The target is the ATP-dependent Clp protease adapter protein ClpS from Actinomycetota.

Target sequence: MLERKTDEAIDKPWVTVVWDDPVNLMSYVTFVLRKLFGYSTDKAKELMMQVHTEGKAVVSTGDRDKVEGDVRKLHAAGLWATMQRDS

Starting antibody Fv, with heavy and light chains each numbered sequentially: VH: EVQLVESGGGLVQPGGSLRLSCAASGYTISDRPMHWVRQAPGKGLEWVGMIVPLVDFTRFNPNFKDRFTISADTSKNTAYLQMNSLRAEDTAVYYCATSDVFTKSLDYWGQGTLVTVSS VL: DIQMTQSPSSLSASVGDRVTITCKSSQSLINKRNGKLAFAWYQQKPGKAPKLLIYWASRLQSGVPSRFSGSGSGTDFTLTISSLQPEDFATYYCQQSYLMRYTFGQGTKVEIK

Predicted structure:
Amino acid sequence: MLERKTDEAIDKPWVTVVWDDPVNLMSYVTFVLRKLFGYSTDKAKELMMQVHTEGKAVVSTGDRDKVEGDVRKLHAAGLWATMQRDS
Amino acid sequence: EVQLVESGGGLVQPGGSLRLSCAASGYTISDRPMHWVRQAPGKGLEWVGMIVPLVDFTRFNPNFKDRFTISADTSKNTAYLQMNSLRAEDTAVYYCATSDVFTKSLDYWGQGTLVTVSS
Amino acid sequence: DIQMTQSPSSLSASVGDRVTITCKSSQSLINKRNGKLAFAWYQQKPGKAPKLLIYWASRLQSGVPSRFSGSGSGTDFTLTISSLQPEDFATYYCQQSYLMRYTFGQGTKVEIK
């Protein structure tokens, strides 16, 4: 008999959002996204341009603990970042 | 509580080298940017540069380009300022400071270490 | 590179006086996305490290007396001490942090008569 406690299994995924901050260099944002998340240069530039032109970009997804950690790393790198539920 | 303690200052001849240390306690240096700021006797504050230890990124005041380097050793919770080809005008008190990640302001400072470059 | 010019370079005032120090940046320091200014004021007493007074041009750092206030409009910034106290004898520095470059003003020395 299997009893599943699945509160985490019904949680909606979380997302990490990086916000535009004109006080940071665009090339620095690209560098941080590559270093923290392992994006290719082309993908990191795409996300950076989305931040610059649209004001924000989703840079990671995952459970609450993962996304909390990602936000802390972005803050430690001096970027504006938040977390929210995906929906 | 956050504390920063500079060390390694002293008397050095022109052309010499010196490495300053900034030992941090009360927080982990990979959590915040670290800065070096200097002040020559009777003069104002001058930003030397910064490191973001988490991603090993440095940025310098152009006046110090090619002579100074900034590094961090996260296992020792310590940042470093390596100064080469020192000149008399490098005589100053050298401070380390952290910046707040949201405000970008230098909210915690060490008490400084004196570097004297004497010909 | 952003230049920061403080005025005056020094001043003398009596206890109880209202003191105003100005700082001008060579370009706007406003973050147009959130309205915050990349600008701070520091106090430094002789033989001591600088102490953060005000961040975002107008917000008091914790533990700073309410007689200190700041304002700014992108390029022009003021620090006001509403009623000068003997412990306010110090040098005051403005500082910008725009585009990951930090620049201090040359300082304003405040002397108590």
């Amino acid at each position: 008999m299997l009893e599943r406690k699945t509160d985490e299994a019904i949680d909606k995924p979380w997302v990490t959002v990086v916000w535009d901050d004109p006080v940071n260099l665009m090339s620095y944002v690209t560098f941080v996204l590559r270093k923290l998340f392992g994006y290719s240069t082309d993908k990191a530039k795409e996300l950076m341009m989305q931040v610059h032109t649209e004001g924000k970009a989703v840079v990671s997804t995952g459970d609450r603990d993962k996304v909390e950690g990602d936000v802390r790393k972005l803050h430690a790198a001096g970027l504006w970042a938040t977390m929210q539920r995906d929906s | 509580e956050v504390q920063l303690v500079e060390s390694g200052g002293g008397l050095v001849q022109p052309g010499g080298s010196l490495r300053l240390s900034c030992a941090a306690s009360g927080y982990t240096i990979s959590d915040r940017p670290m800065h070096w700021v200097r002040q020559a006797p009777g003069k104002g504050l001058e930003w030397v540069g910064m490191i973001v230890p988490l991603v090993d990124f440095t940025r310098f005041n152009p006046n110090f380009k090619d002579r100074f380097t900034i590094s961090a050793d996260t296992s020792k919770n310590t940042a470093y300022l390596q100064m080469n080809s020192l000149r008399a005008e490098d005589t100053a008190v050298y401070y380390c400071a952290t910046s707040d990640v949201f405000t970008k302001s230098l909210d915690y400072w060490g008490q400084g270490t004196l570097v004297t470059v004497s010909s | 590179d952003i230049q920061m010019t403080q005025s005056p370079s020094s001043l003398s005032a009596s206890v109880g006086d209202r003191v105003t120090i100005t700082c001008k940046s060579s370009q706007s320091l406003i973050n147009k996305r959130n309205g915050k200014l990349a600008f701070a004021w520091y106090q430094q007493k002789p033989g001591k490290a600088p102490k953060l007074l005000i961040y975002w041009a107008s917000r008091l750092q914790s533990g700073v007396p309410s007689r200190f206030s700041g304002s700014g409009s992108g390029t022009d910034f003021t620090l006001t001490i509403s009623s000068l106290q003997p412990e306010d004898f110090a040098t005051y520095y403005c500082q910008q942090s725009y585009l990951m470059r930090y620049t201090f003003g040359q300082g304003t020395k405040v002397e108590i008569k």

All structures and effects on binding described here are computed, and none has been measured.

## Round 1: heavy K104R

Heavy K104, in CDR-H3, rests against target V23 and hydrogen bonds to the backbone of target G78. With arginine there, the design ranks about level with the start, which remains the incumbent.

The arginine keeps the G78 bond and adds a salt bridge to target D21 and a hydrogen bond to target N24. However, it gives up V23, and light N31 leaves target P22. The polar gains may simply offset the lost packing.

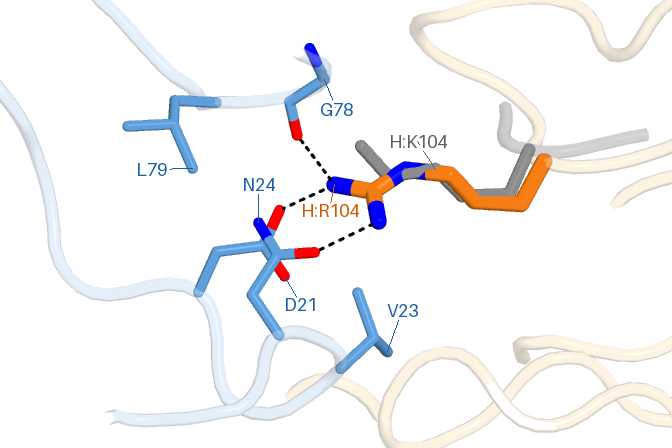
Heavy K104R, with the old side chain in gray, the new one in orange and target D21, V23, N24 and G78 in blue. Only one of the repeated predictions is pictured each time, with dashes for its possible hydrogen bonds; the discussion ignores those that don't recur across predictions.

## Round 2: light S97A

This mutation removes the hydroxyl from a CDR-L3 serine that only grazes target V23. It scores far above the incumbent and is carried forward.

Alanine makes no more contact than serine did, but CDR-L1 rearranges. Light N31 lets go of target D21 and P22, light I30 and K32 settle against P22, and light N34 reaches target W80. The benefit therefore looks indirect, perhaps because a small nonpolar residue lets the neighboring loops sit better.

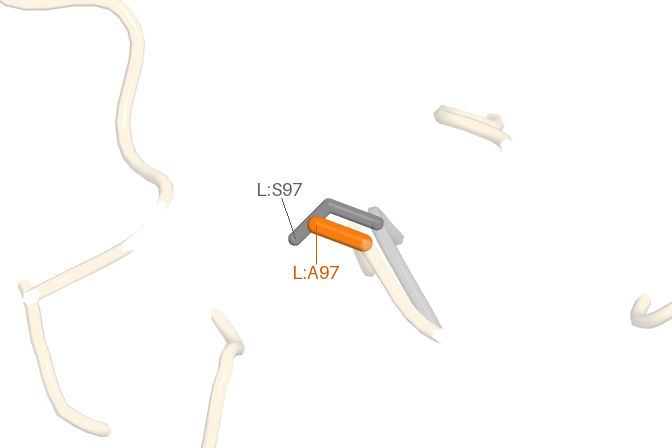
Light S97A, with no target residue near enough to be drawn.

## Round 3: heavy S30T and F102P, light L99S

Heavy S30 in CDR-H1 brushes target A76, and heavy F102 in CDR-H3 lies against target H75. Light L99 in CDR-L3 touches target L25 and shares a backbone hydrogen bond with target V23. The combination ranks far worse and is dropped.

No reliable bound structure emerges, so there are no new contacts to interpret. Proline is a reasonable suspect, since it removes an aromatic ring and constrains the loop, but any of the three could contribute.

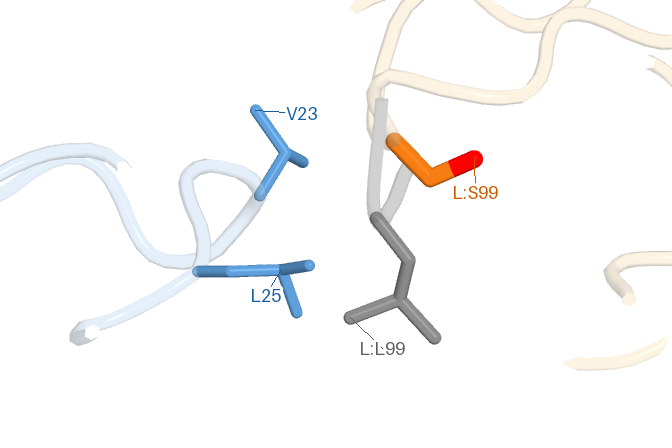
Light L99S beside target V23 and L25.

## Round 4: heavy F102I, light K32R and A38L

Heavy F102 contacts target H75. In CDR-L1, light K32 forms a salt bridge with target D21 and leans on P22, while light A38 just reaches target V23. The calculation strongly disfavors this set, and the incumbent stays.

Heavy I102 finds no stable contact. Light R32 moves its salt bridge to target D20, and light L38 presses on target V23. Heavy V52, V101 and K104 lose packing against target A77, G78 and V23, respectively. Either the missing ring or the added light-chain bulk could be unseating the heavy chain.

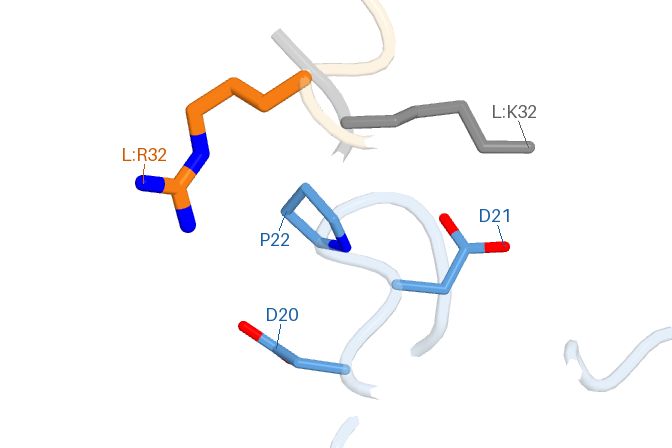
Light K32R with target D20, D21 and P22.

## Round 5: heavy F102Y, light L99G

One mutation adds a hydroxyl to the heavy-chain ring beside target H75. The other removes the light-chain leucine that touches target L25 and bonds through its backbone to target V23. The pair comes out ahead in the prediction and becomes the incumbent.

Heavy Y102 packs against target H75 and W80 and hydrogen bonds to H75 and the A81 backbone. Heavy V101 gains a backbone hydrogen bond to target W80. Light G99 loses L25 but retains the V23 bond, which needs no side chain. Tyrosine offers the more visible explanation, though its share cannot be separated from glycine's.

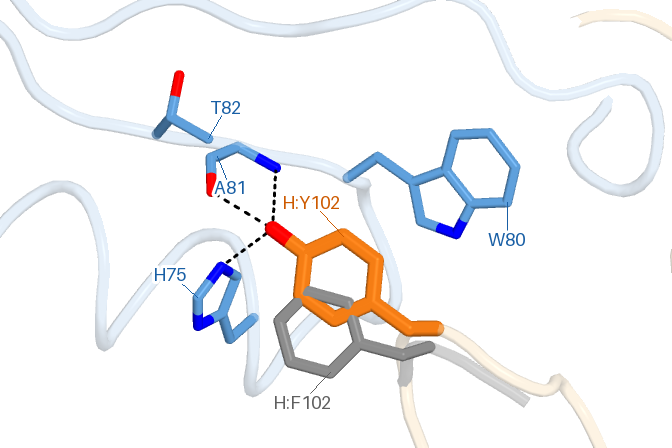
Heavy F102Y with target H75, W80, A81 and T82.

## Round 6: heavy L54W, light G99W and M100L

Heavy L54 in CDR-H2 sits among target L36, K73 and A76. Light G99 and M100 both bond to the backbone of target V23, and M100 also lies along target V23, N24, L25 and Y28. These mutations are predicted to weaken binding greatly, and none is kept.

The binder cannot be placed with confidence, so the cause is uncertain. One possibility is that tryptophan at light 99 cannot fit where the two backbones approach so closely.

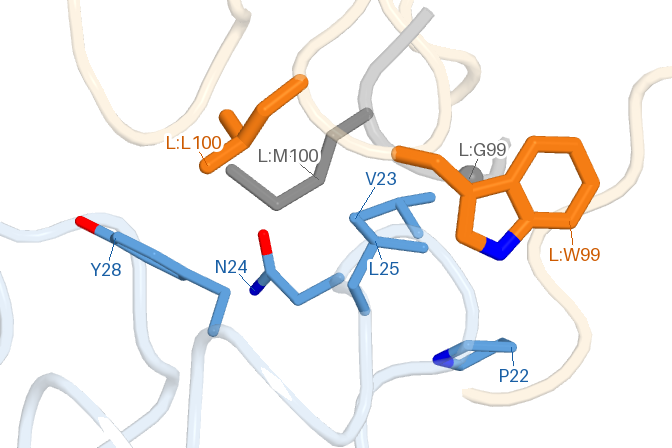
Light M100L and G99W with target P22, V23, N24, L25 and Y28.

## Round 7: heavy L54Y

Here the leucine against target L36, K73 and A76 is changed on its own. The ranking hardly moves, so the incumbent keeps leucine.

Tyrosine touches the same residues. Packing appears elsewhere, including heavy V55 on target Y28 and light K36 on target W80, but heavy Y102 loses its contacts with target H75 and W80. The site seems to accommodate a ring without any net benefit.

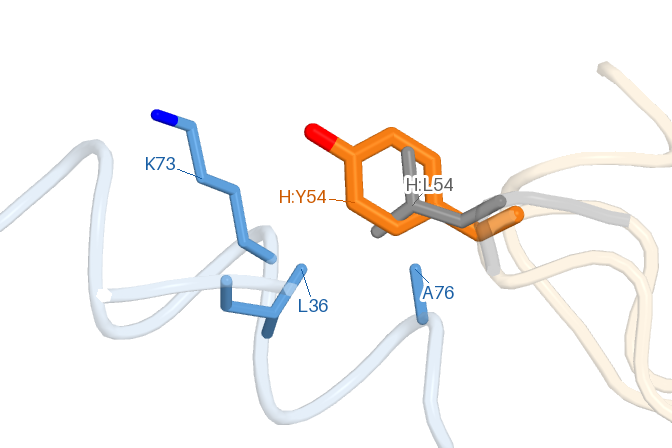
Heavy L54Y among target L36, K73 and A76.

## Round 8: light A97L and G99T

Both mutations enlarge small CDR-L3 residues. Light A97 is at the edge of contact with target V23, and light G99 bonds to that residue's backbone. The variant scores far below the incumbent and is discarded.

Leucine adds no real contact, and threonine loses the backbone bond. Light N31 and R33 pick up target D21 and W80, but heavy L54 leaves target A76 and heavy V101 leaves target G78 and L79. Extra bulk at one or both positions probably shifts how the Fv sits.

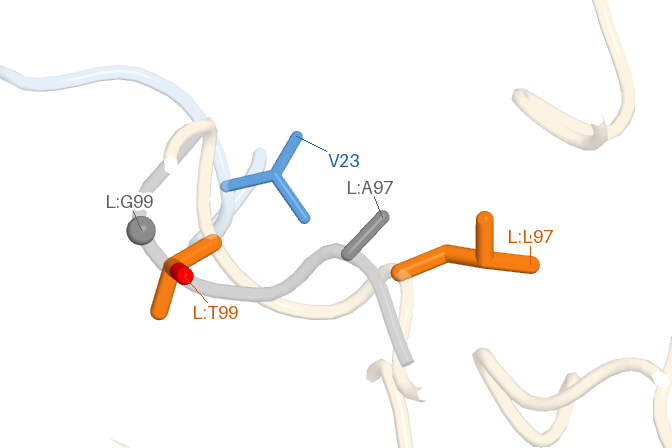
Light G99T and A97L near target V23, with the old binder superimposed on the new pose.

## Round 9: heavy S99F and K104R, light A38G

Heavy S99 in CDR-H3 has no consistent target contact, and light A38 only skims target V23. Heavy K104 now forms a salt bridge with target D21, touches V23 and W80, and bonds to the G78 backbone. The calculation favors the trio, making it the new incumbent.

Heavy R104 holds the salt bridge and packs against target D21 and V23, while heavy F99 and light G38 add no direct contact. Light G99 gains a backbone bond to target P22. Heavy V101 trades its bond to target W80 for packing, and heavy Y102 loses its bond to target H75. K104R alone was neutral in round 1, so the gain may come from loop reshaping by the other mutations or from arginine's changed surroundings.

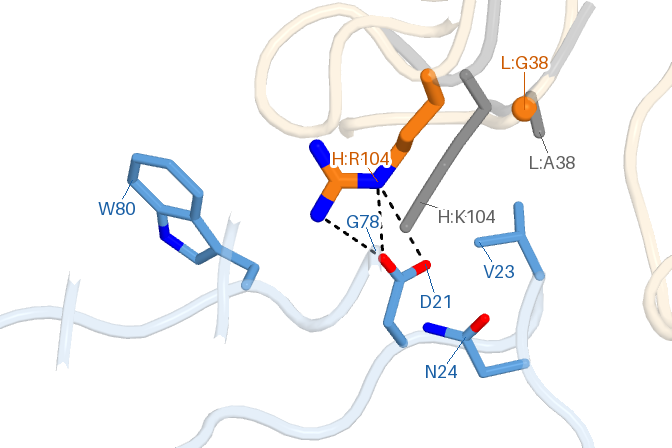
Heavy K104R and light A38G with target D21, V23, N24, G78 and W80.

## Round 10: heavy V55W, light M100Y

Heavy V55 in CDR-H2 meets target F31, K35 and L36 on a helix. Light M100 bonds to the target V23 backbone and covers N24, L25 and Y28. With aromatics at both positions the design ranks far worse, leaving the incumbent in place.

Tryptophan extends to target V32 and A77, but heavy L54 loses target L36 and K73, and heavy F57 loses target F31. Light Y100 retains only L25, without the backbone bond. A large side chain can apparently collect contacts while displacing its neighbors, although either mutation could account for the drop.

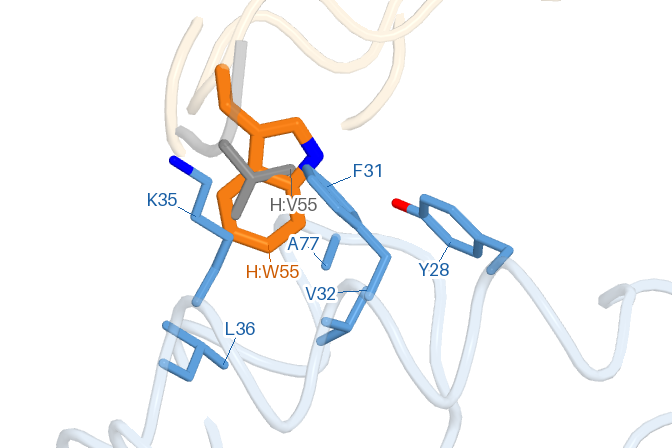
Heavy V55W with target Y28, F31, V32, K35, L36 and A77.

## Round 11: heavy Y102W

At this stage heavy Y102 rests against target W80. Swapping it for tryptophan leaves predicted binding essentially unchanged, and tyrosine stays.

The larger ring makes the same contact and nothing new. This suggests that the position mainly needs an aromatic surface, which tyrosine already supplies.

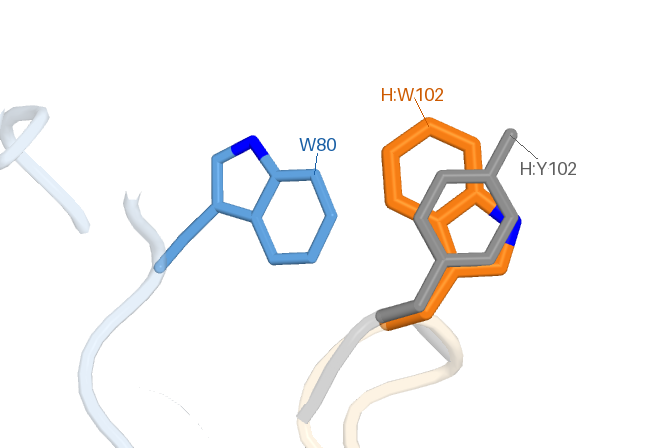
Heavy Y102W next to target W80.

## Round 12: heavy L54F, light R33S and M100F

Heavy L54 touches target L36 and K73. Light R33 in CDR-L1 packs against target D20 and G55, with a salt bridge to D20 and a hydrogen bond to the H52 backbone. Light M100 still engages target V23, N24, L25 and Y28. This set comes out behind in the prediction and is not adopted.

Both phenylalanines preserve the old contacts, and heavy F54 adds target A76, though heavy V55 shifts from target L36 to Y28. Light S33 keeps G55 and bonds to the D20 backbone but lacks the salt bridge and the H52 bond. Those losses or the stiffer rings could explain the decline.

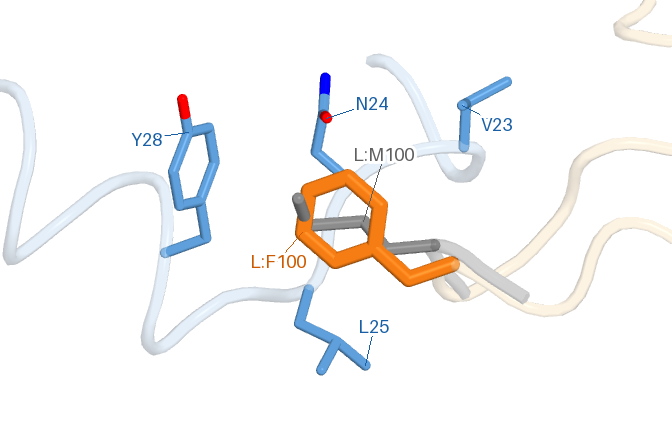
Light M100F with target V23, N24, L25 and Y28.

## Round 13: heavy V55I and R59I

In CDR-H2, heavy V55 contacts target F31, K35 and L36, whereas heavy R59 scarcely reaches target L25. The double mutant scores below the incumbent and is set aside.

Heavy I55 gains target Y28 but loses L36, heavy I59 has no lasting contact, and heavy L54 picks up target A76. These modest shifts do not clearly explain the result.

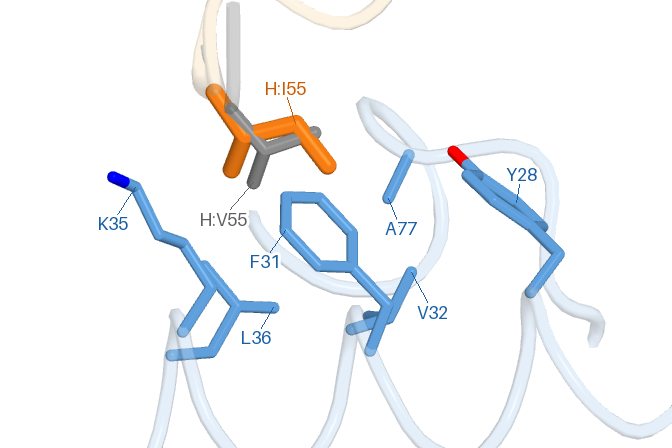
Heavy V55I with target Y28, F31, K35 and L36.

## Round 14: light R33I

This mutation removes the arginine that pairs with target D20, touches G55 and bonds to the H52 backbone. The calculation has no clear preference, so arginine is retained.

Isoleucine loses the polar interactions but packs against target W19, D20 and G55. Nonpolar contact may compensate for a salt bridge that, if exposed to water, would be worth little anyway.

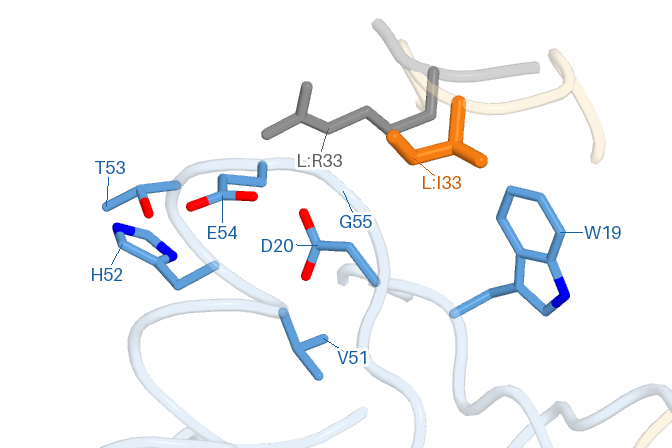
Light R33I with target W19, D20, H52 and G55.

## Round 15: heavy R32F and V101Q

Heavy R32 in CDR-H1 makes only glancing contact with target A76. Heavy V101 nestles among target H75, G78, L79 and W80. The pair is predicted to weaken binding substantially, and the incumbent stands.

Heavy F32 remains peripheral, and heavy Q101 keeps only H75. Heavy Y102 also comes off target W80, and light R33 stops packing against target D20. A longer polar side chain probably suits valine's snug site poorly, though a contribution from R32F cannot be excluded.

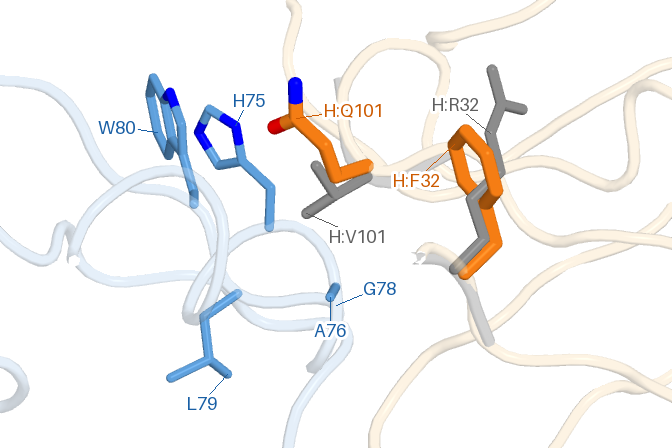
Heavy V101Q and R32F with target H75, A76, G78, L79 and W80.

## The resulting design and what ClpS favors

The best design is the one from round 9, which ranks far better than the start and has a confidently predicted interface. It carries heavy S99F, F102Y and K104R with light A38G, S97A and L99G.

Final sequence: VH: EVQLVESGGGLVQPGGSLRLSCAASGYTISDRPMHWVRQAPGKGLEWVGMIVPLVDFTRFNPNFKDRFTISADTSKNTAYLQMNSLRAEDTAVYYCATFDVYTRSLDYWGQGTLVTVSS VL: DIQMTQSPSSLSASVGDRVTITCKSSQSLINKRNGKLGFAWYQQKPGKAPKLLIYWASRLQSGVPSRFSGSGSGTDFTLTISSLQPEDFATYYCQQAYGMRYTFGQGTKVEIK

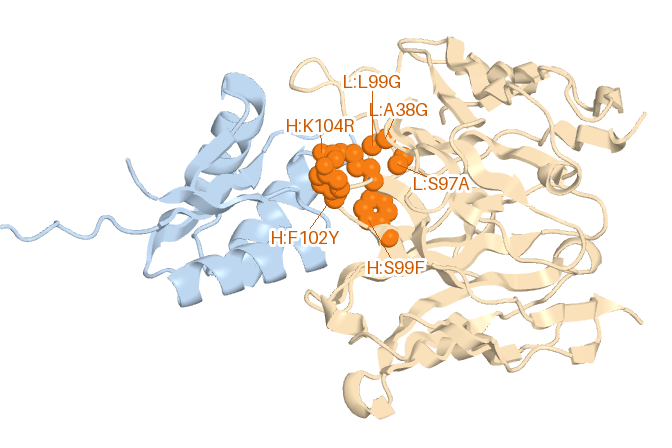
The whole final complex, with the target in pale blue, the binder in pale orange and side chains that differ from the start as orange spheres.

Along the target loop from D20 to L25, the predictions favor close backbone pairing with CDR-L3. That goes with alanine at light 97, the only gain traced to a single mutation, plus glycine at light 99 and methionine at light 100. Arginines at heavy 104 and light 33 meet target D21 and D20, though lysine at the former and isoleucine at the latter rank similarly in single swaps.

Around target H75 to W80, the predictions favor a compact hydrophobic valine at heavy 101 and an aromatic at heavy 102, either tyrosine or tryptophan. The target's helical surface, including Y28, F31, L36 and A77, is covered by nonpolar heavy V52, L54, V55 and F57.

The changes to avoid, all inferred from combined mutations, are enlarging light 97, light 99 or heavy 55, replacing light M100, removing the ring at heavy 102 and making heavy 101 polar. Extra contacts from a bigger side chain are not expected to help if they cost the backbone bonds to target V23 or the packing of neighboring residues.